# Designing a minibinder for a MIP1 leucine-zipper domain

The target was the ternary complex factor MIP1 leucine-zipper domain-containing protein from Brassicaceae.

Target sequence: MDLDMIAANLETIEDRLQELEEEKRDSEHALGRLLQHPPALYPELVGQQMQELRNRIRRLEQRISGLLRAKEALIVSGASRVALAFNRDPPGN

Starting binder: MSLKEILFELAEEIMELLREYDELNRKIEEAAESGGDPDELKKLIEAKEKVLDKLDKAFKAFAKTMKALEKQ

This is the structural model for those sequences.
């Protein structure tokens, strides 16, 4: 039961990670298009758009890293529960 | 090897991969701040993506192993 909850939470976080990775890839593709085919007009606006995409990619990377740490906590919790059942130290530090 | 032993080995692999992920992020940040070689930065990013692929597989195996243990 508790192990099933930990596994379900890992799967839920994986679904969220997939969504964030898709958003990051979309932003990277949009930035790549601007770098390859810069519009000839309004260079200050294009530069601002590129900076906004870079900021979005950075924020998405921070969220992805945070979700990986949440999955780490679930791994530690699951291993600890199994270790207590067998008198074995959990993996970690 | 038992399911419980598999679970512990997966946990150790995941923790090692997460340490590698954190180290790669640090190296990428340092290279970007110092105006580092673009080819080195690309290699670091590619290595990070490979670590993420390994993490994805290891997390899925861990979850599958936990479900199998619950059925015992």
């Amino acid at each position: 039961m508790d192990l099933d909850m930990i596994a379900a939470n890992l799967e839920t976080i994986e679904d969220r990670l997939q969504e964030l990775e898709e958003e990051k890839r979309d932003s990277e593709h949009a930035l790549g298009r601007l770098l390859q085919h810069p519009p000839a007009l309004y260079p200050e606006l294009v530069g601002q758009q590129m900076q906004e995409l870079r900021n979005r990619i950075r924020r998405l990377e921070q969220r992805i890293s945070g979700l990986l740490r949440a999955k780490e906590a679930l791994i530690v919790s699951g291993a600890s529960r199994v270790a207590l059942a067998f008198n074995r130290d959990p993996p970690g530090n | 090897m038992s399911l419980k032993e598999i679970l512990f080995e997966l946990a150790e692999e995941i923790m090692e991969l997460l340490r590698e992920y954190d180290e790669l992020n640090r190296k990428i940040e340092e290279a970007a701040e110092s105006g580092g070689d673009p080819d080195e930065l690309k290699k670091l990013i590619e290595a990070k993506e490979k670590v993420l692929d390994k993490l994805d597989k290891a997390f899925k195996a861990f979850a599958k192993t936990m479900k199998a243990l619950e059925k015992q």

Every structure here was computed, and every change in binding reflects a model's assessment of the predicted interface, with nothing measured.

## 1. M66L

We began with M66L, in the binder's second helix, and predicted affinity increased. The methionine had rested against target L3, I6 and G78. Leucine kept L3 and I6 and traded G78 for A7. Both side chains are hydrophobic, but leucine is branched and less flexible, which may have suited this nonpolar patch. This design became the baseline.

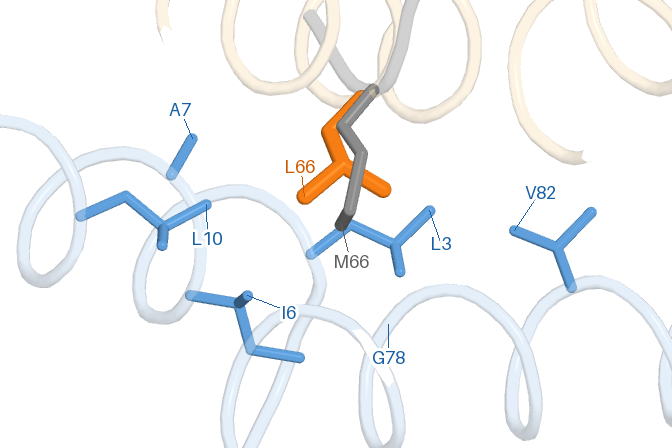
M66L beside target L3, I6, A7 and G78, with the old side chain gray, the new one orange and the target's residues blue. Dashes in these pictures mark polar contacts in a single prediction; the description keeps to bonds found in a majority of the models.

## 2. F8H, E29L, F59L, Q72G

With F8H, E29L, F59L and Q72G together, predicted affinity decreased. Look at the two phenylalanines. F8, in the first helix, had covered target A79, V82 and A83, whereas the smaller, more polar histidine reached only A79. In the second helix, L59 kept target K71 but exchanged I75 for E14. Meanwhile, L29 picked up target E61, and position 72 made no lasting contact either way. Thinner hydrophobic coverage was a plausible cause, though no single substitution could be blamed.

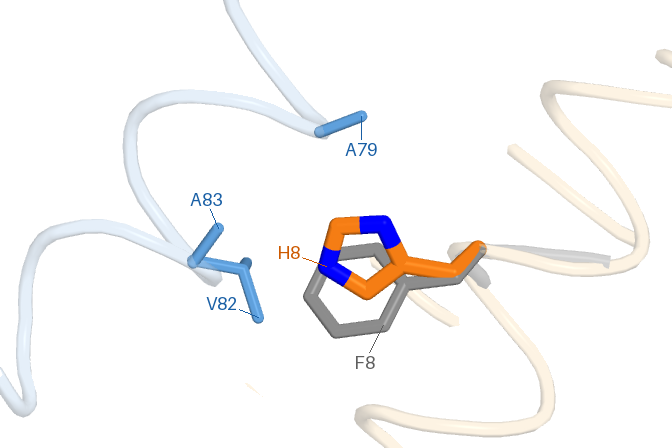
F8H with target A79, V82 and A83.

## 3. L18E, L69A

Next came L18E and L69A, which lowered predicted affinity. L18, midway along the first helix, had lain against target L68 and E72. Glutamate formed a salt bridge with target K71, but it also brought a negative charge close to E72. At binder position 69, alanine still reached target V82. The new bridge perhaps could not pay for both the repulsion and the lost nonpolar contact.

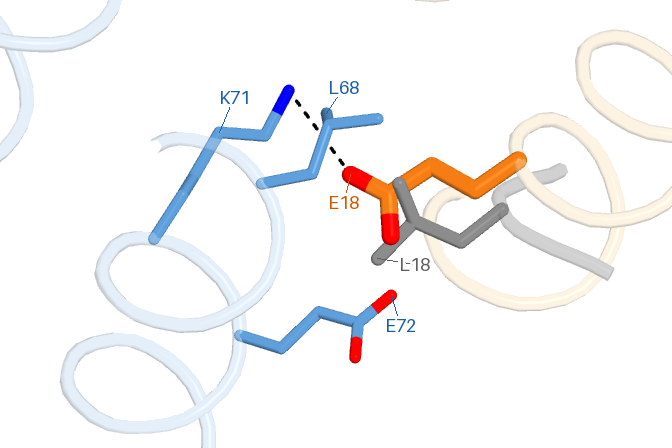
L18E among target L68, K71 and E72.

## 4. I45V, E70A

Predicted affinity rose with I45V and E70A. Position 45 had no persistent target contact before or after, so let's turn to the binder's C-terminal end. There, E70 had touched target L3 and D4, with its charge near both D2 and D4. Alanine only grazed L3 and D4, but it removed that repulsion, the likeliest explanation for the gain. Both substitutions entered the baseline.

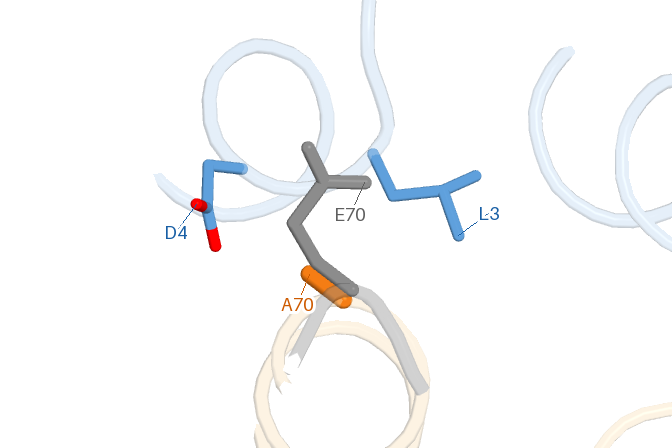
E70A next to target L3 and D4.

## 5. D22S, A63F

D22S with A63F brought a large decrease in predicted affinity. In the baseline, binder D22 formed a salt bridge with target R69, and A63 sat against target A7 and L10. The variant could not be placed on the target with confidence, so we had no new contacts to read. Serine could not form that bridge, and a phenyl ring may have been too big for the alanine's space, but these remained inferences.

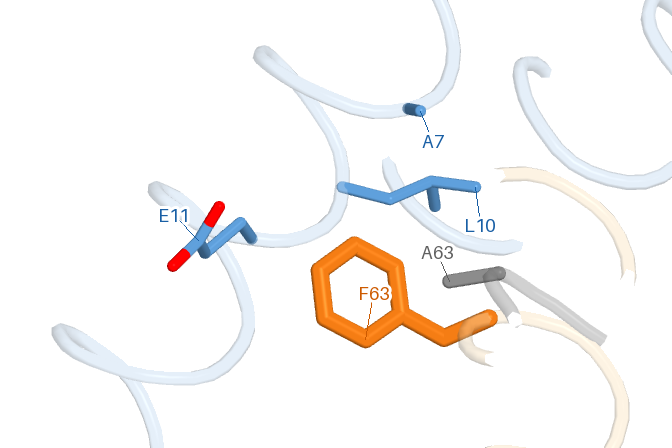
A63F with target A7, L10 and E11.

## 6. F8Y, L69V

For F8Y and L69V, predicted affinity fell. Tyrosine adds only a hydroxyl to phenylalanine, yet like histidine it held target A79 and let go of V82 and A83. The shorter V69 merely brushed target L3 and V82, where leucine had made firm contact with V82. Notice that both substitutions loosened the hold on the same valine, which suggested that it mattered.

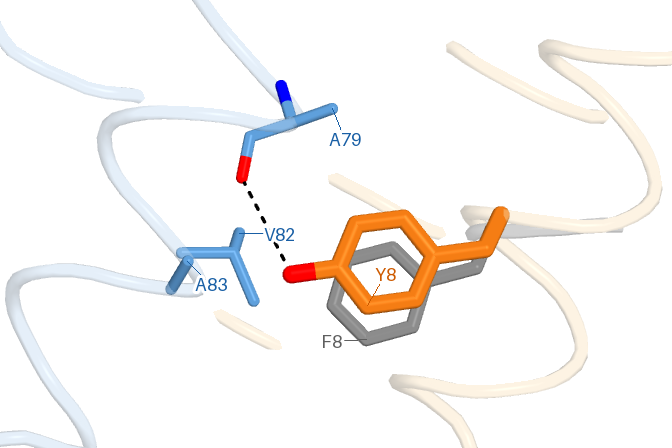
F8Y beside target A79, V82 and A83.

## 7. L18V

This step made one substitution, L18V, and predicted affinity decreased sharply. Leucine had leaned on target E72, while valine made only glancing contact with V76. The whole binder shifted: its K4 lost target V82, its M15 lost E72, and its K48 lost a salt bridge to E61. Valine is hydrophobic too, so that property alone was not enough. The position seemed to need leucine's reach and shape, and valine's weaker helix preference may have contributed.

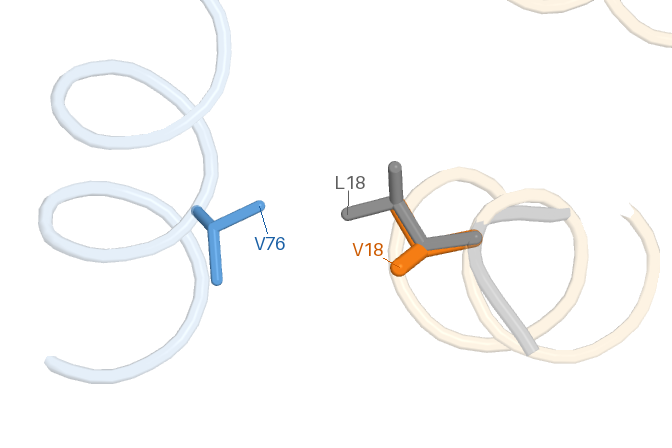
L18V near target V76, with the old binder laid onto the new pose.

## 8. M15F, D22R, N25Q, D56S

The combination of M15F, D22R, N25Q and D56S increased predicted affinity. In the first helix, F15 kept methionine's contacts with target E72 and V76, and added I75 and the tail residues P91, G92 and N93. R22 reversed the charge and bridged to target E72 in place of R69. Q25 reached target E61, where asparagine had had no regular partner.

In the second helix, D56 had sat close to the like charge of target E14, and serine replaced that repulsion with a hydrogen bond. Each change made chemical sense, but we could not divide the credit. All four went into the baseline.

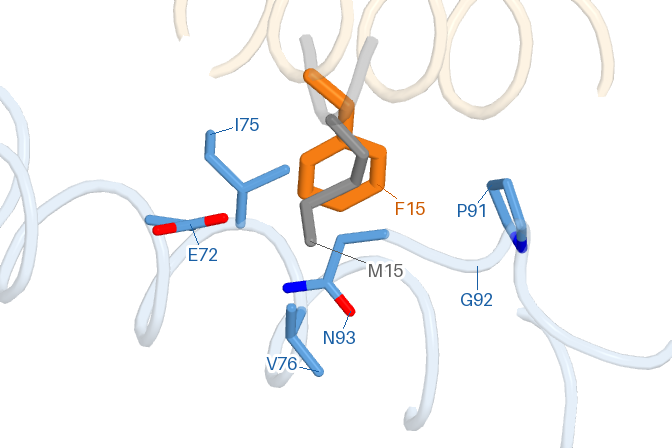
M15F with target E72, I75, V76 and P91 to N93.

## 9. K4I, Y21K, Q25Y, F59W

K4I, Y21K, Q25Y and F59W left predicted affinity essentially unchanged. I4 met target V82 and F86 just as lysine had, and Y25 met E61 as glutamine had. Binder K21 kept target L68 and replaced tyrosine's hydrogen bond to E61 with salt bridges to E21 and E61, but it came close to the positive K24. W59 added target L10 to K71 and I75, while binder A63 lost L10. Gains and losses may have cancelled, and the baseline stayed.

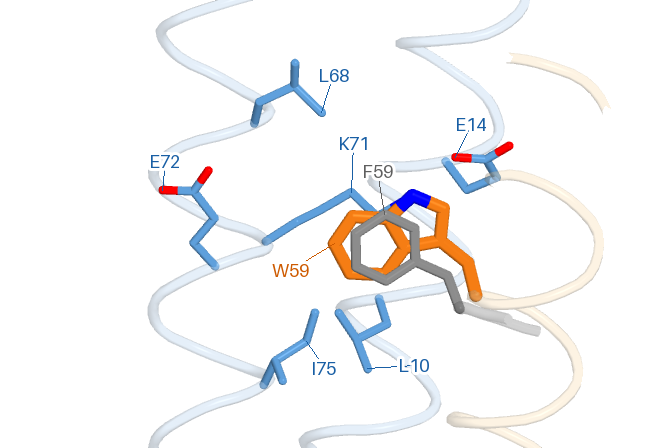
F59W among target L10, K71, I75 and their neighbors.

## 10. S56G, L66F

After S56G and L66F, predicted affinity dropped steeply. Glycine gave up the hydrogen bond to target E14, and it is also a poor helix former. F66 touched more of the target than leucine had, adding L3, G78 and V82 to I6 and A7, but nearby binder A63 lost A7. The ring may have crowded the site, or the glycine may have been responsible. Either way, broader contact did not guarantee a better prediction.

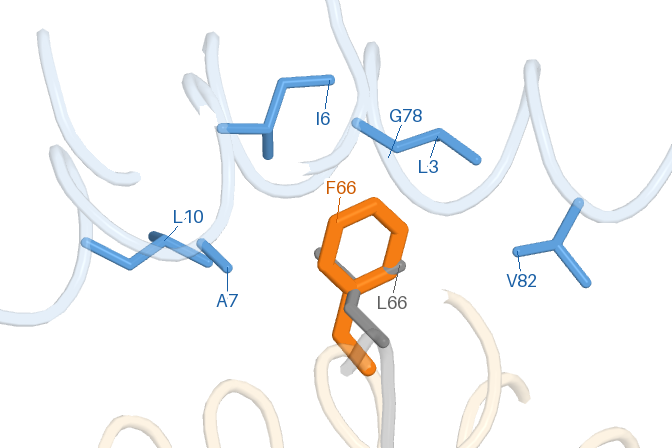
L66F with target L3, I6, A7, L10, G78 and V82.

## 11. A11V, L18S, Y21N, A70P

A decrease in predicted affinity followed A11V, L18S, Y21N and A70P. V11 did settle more firmly against target I75. But S18 offered only a hydrogen bond to E72, where leucine had covered target L68 and E72. N21 lost tyrosine's hydrogen bond to target E61 and scarcely reached L68, and P70 lost target L3. Shrinking both residues over L68 probably hurt, consistent with the earlier replacements of L18.

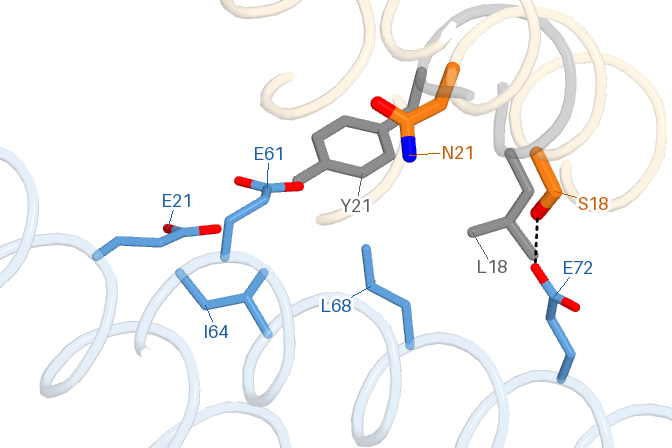
L18S and Y21N with target E21, E61, I64, L68 and E72.

## 12. E23S, A32V, A63V

With E23S, A32V and A63V, predicted affinity increased. Position 23 stayed clear of the target. Near the end of the first helix, A32 had made no sustained contact, whereas V32 nestled against target L31, R54 and I57, with a backbone hydrogen bond to R54. V63 kept target L10 and exchanged A7 for E11, so this site accepted a modest enlargement.

Elsewhere, binder Y21 gained a hydrogen bond to target E21, while binder S56 lost its bond to E14 and F59 lost I75. The new foothold at position 32 was a plausible source of the gain, though it was not tested alone. The three substitutions joined the baseline.

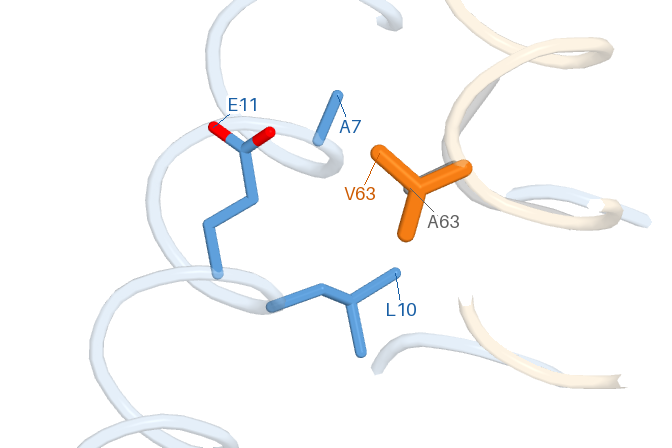
A63V beside target A7, L10 and E11.

## 13. R22V, V32M, F62T, L69F

Predicted affinity decreased with R22V, V32M, F62T and L69F. V22 lost the salt bridge to target E72 and lay against the target's tail. M32 kept none of valine's contacts, T62 left target L10 and I75 for V82, and F69 came away from V82. The binder adopted a different pose, so these differences could not be read as separate local effects.

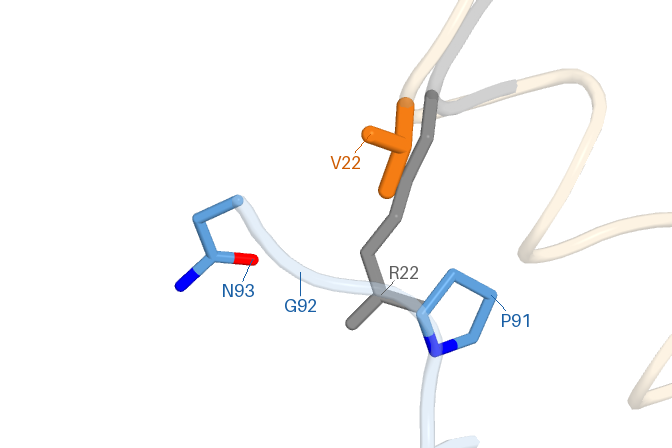
R22V near target P91, G92 and N93, with the old binder laid onto the new pose.

## 14. A11S, I14P, Q25S, L41F

A11S, I14P, Q25S and L41F decreased predicted affinity by a wide margin. Positions 11 and 25 touched the target only lightly before and after. F41 turned leucine's faint contacts into firm ones with target E28, G32 and L35, and added L31. But P14 largely lost isoleucine's hold on target I75, and binder F8 lost V82. Proline cannot donate a backbone hydrogen bond, so a disturbed first helix was the leading suspect.

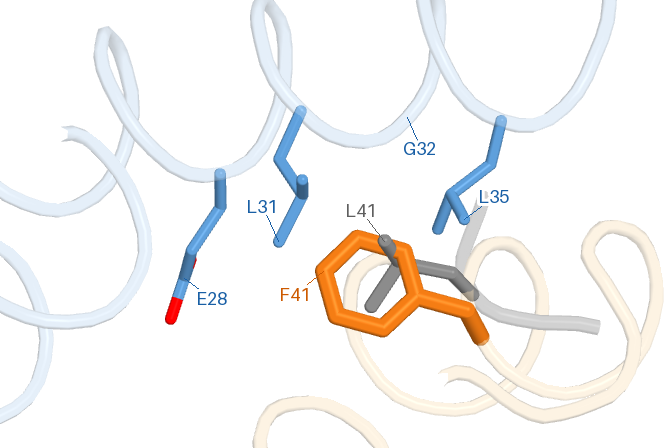
L41F against target E28, L31, G32 and L35.

## 15. K4P, F8I, E29S, E49K

K4P, F8I, E29S and E49K reduced predicted affinity. P4 lost target V82 and F86, and I8 left the A79, V82 and A83 patch, only skimming F86. S29 escaped the like charge of target E61 but also lost contact with it. In the second helix, E49 had formed a salt bridge with target R25, whereas lysine found no partner. The pose changed, perhaps because widely separated anchors were removed together.

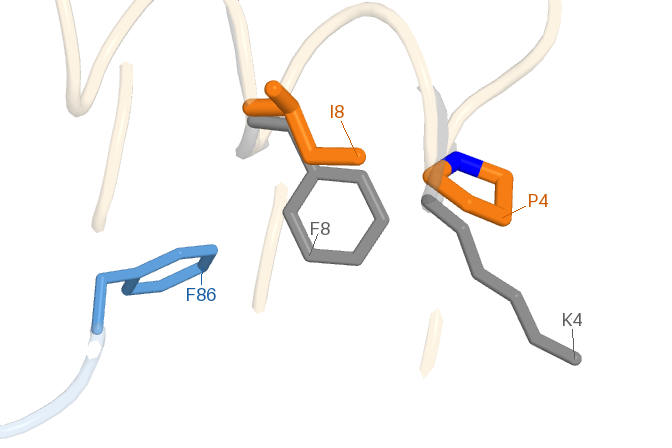
F8I and K4P near target F86, with the old binder laid onto the new pose.

## 16. K4P, E46D, E49K

Predicted affinity also went down with K4P, E46D and E49K. Position 46 had no stable target contact in either form. Once more, P4 lost target V82 and F86, K49 lost target R25, and the binder sat differently. Since F8 and E29 were intact here, K4P or E49K, or both, seemed sufficient to do the damage.

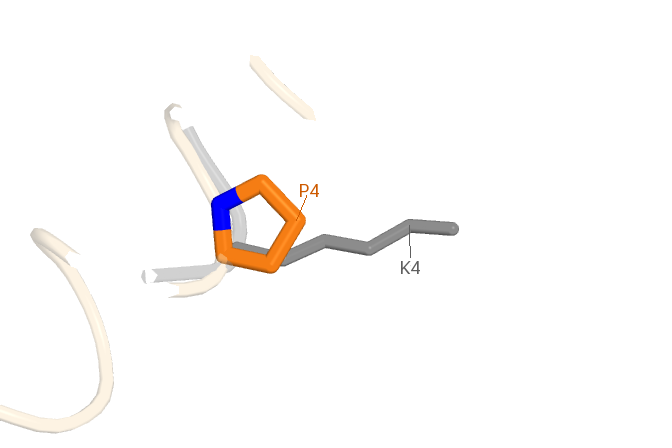
K4P, with the old binder laid onto the new pose and no target residue close enough to draw.

## What this target wants

The best design overall came from step 12. It carried M15F, D22R, E23S, N25Q, A32V, I45V, D56S, A63V, M66L and E70A. Its predicted affinity was far higher than at the start, and its interface was modelled with confidence.

Final binder: MSLKEILFELAEEIFELLREYRSLQRKIEEAVESGGDPDELKKLVEAKEKVLDKLSKAFKAFVKTLKALAKQ

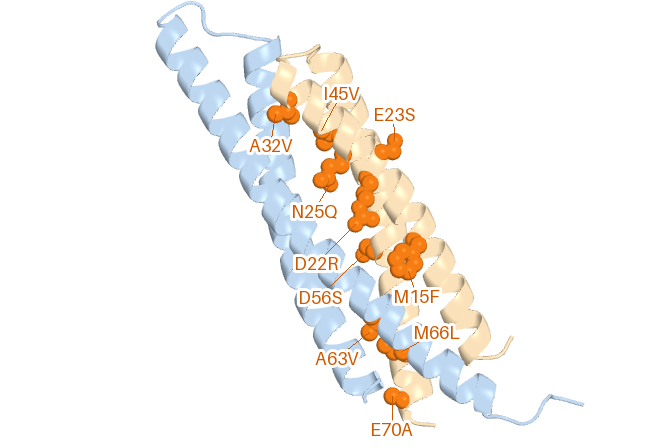
The final complex, with the target pale blue, the binder pale orange and the side chains that differ from the start as orange spheres.

The predictions favored hydrophobic side chains of the right size. On the first helix, that meant F8 over target A79, V82 and A83, I14 and F15 at target I75, L18 against target E72, and V32 at target L31 and I57. On the second, it meant F62, V63 and L66 along the target's L3 to L10 stretch, with L69 on target V82. Leucine at 66 and 18 had the clearest support, since only those positions were changed alone.

Around this core, the predictions favored matching charges: binder R22 with target E72, E49 with target R25, and uncharged residues at 56 and 70, facing target E14 and D4. They disfavored designs with prolines or glycine in the helices, phenylalanine at 63 or 66, or replacements for F8 and L18 that gave up their nonpolar contacts.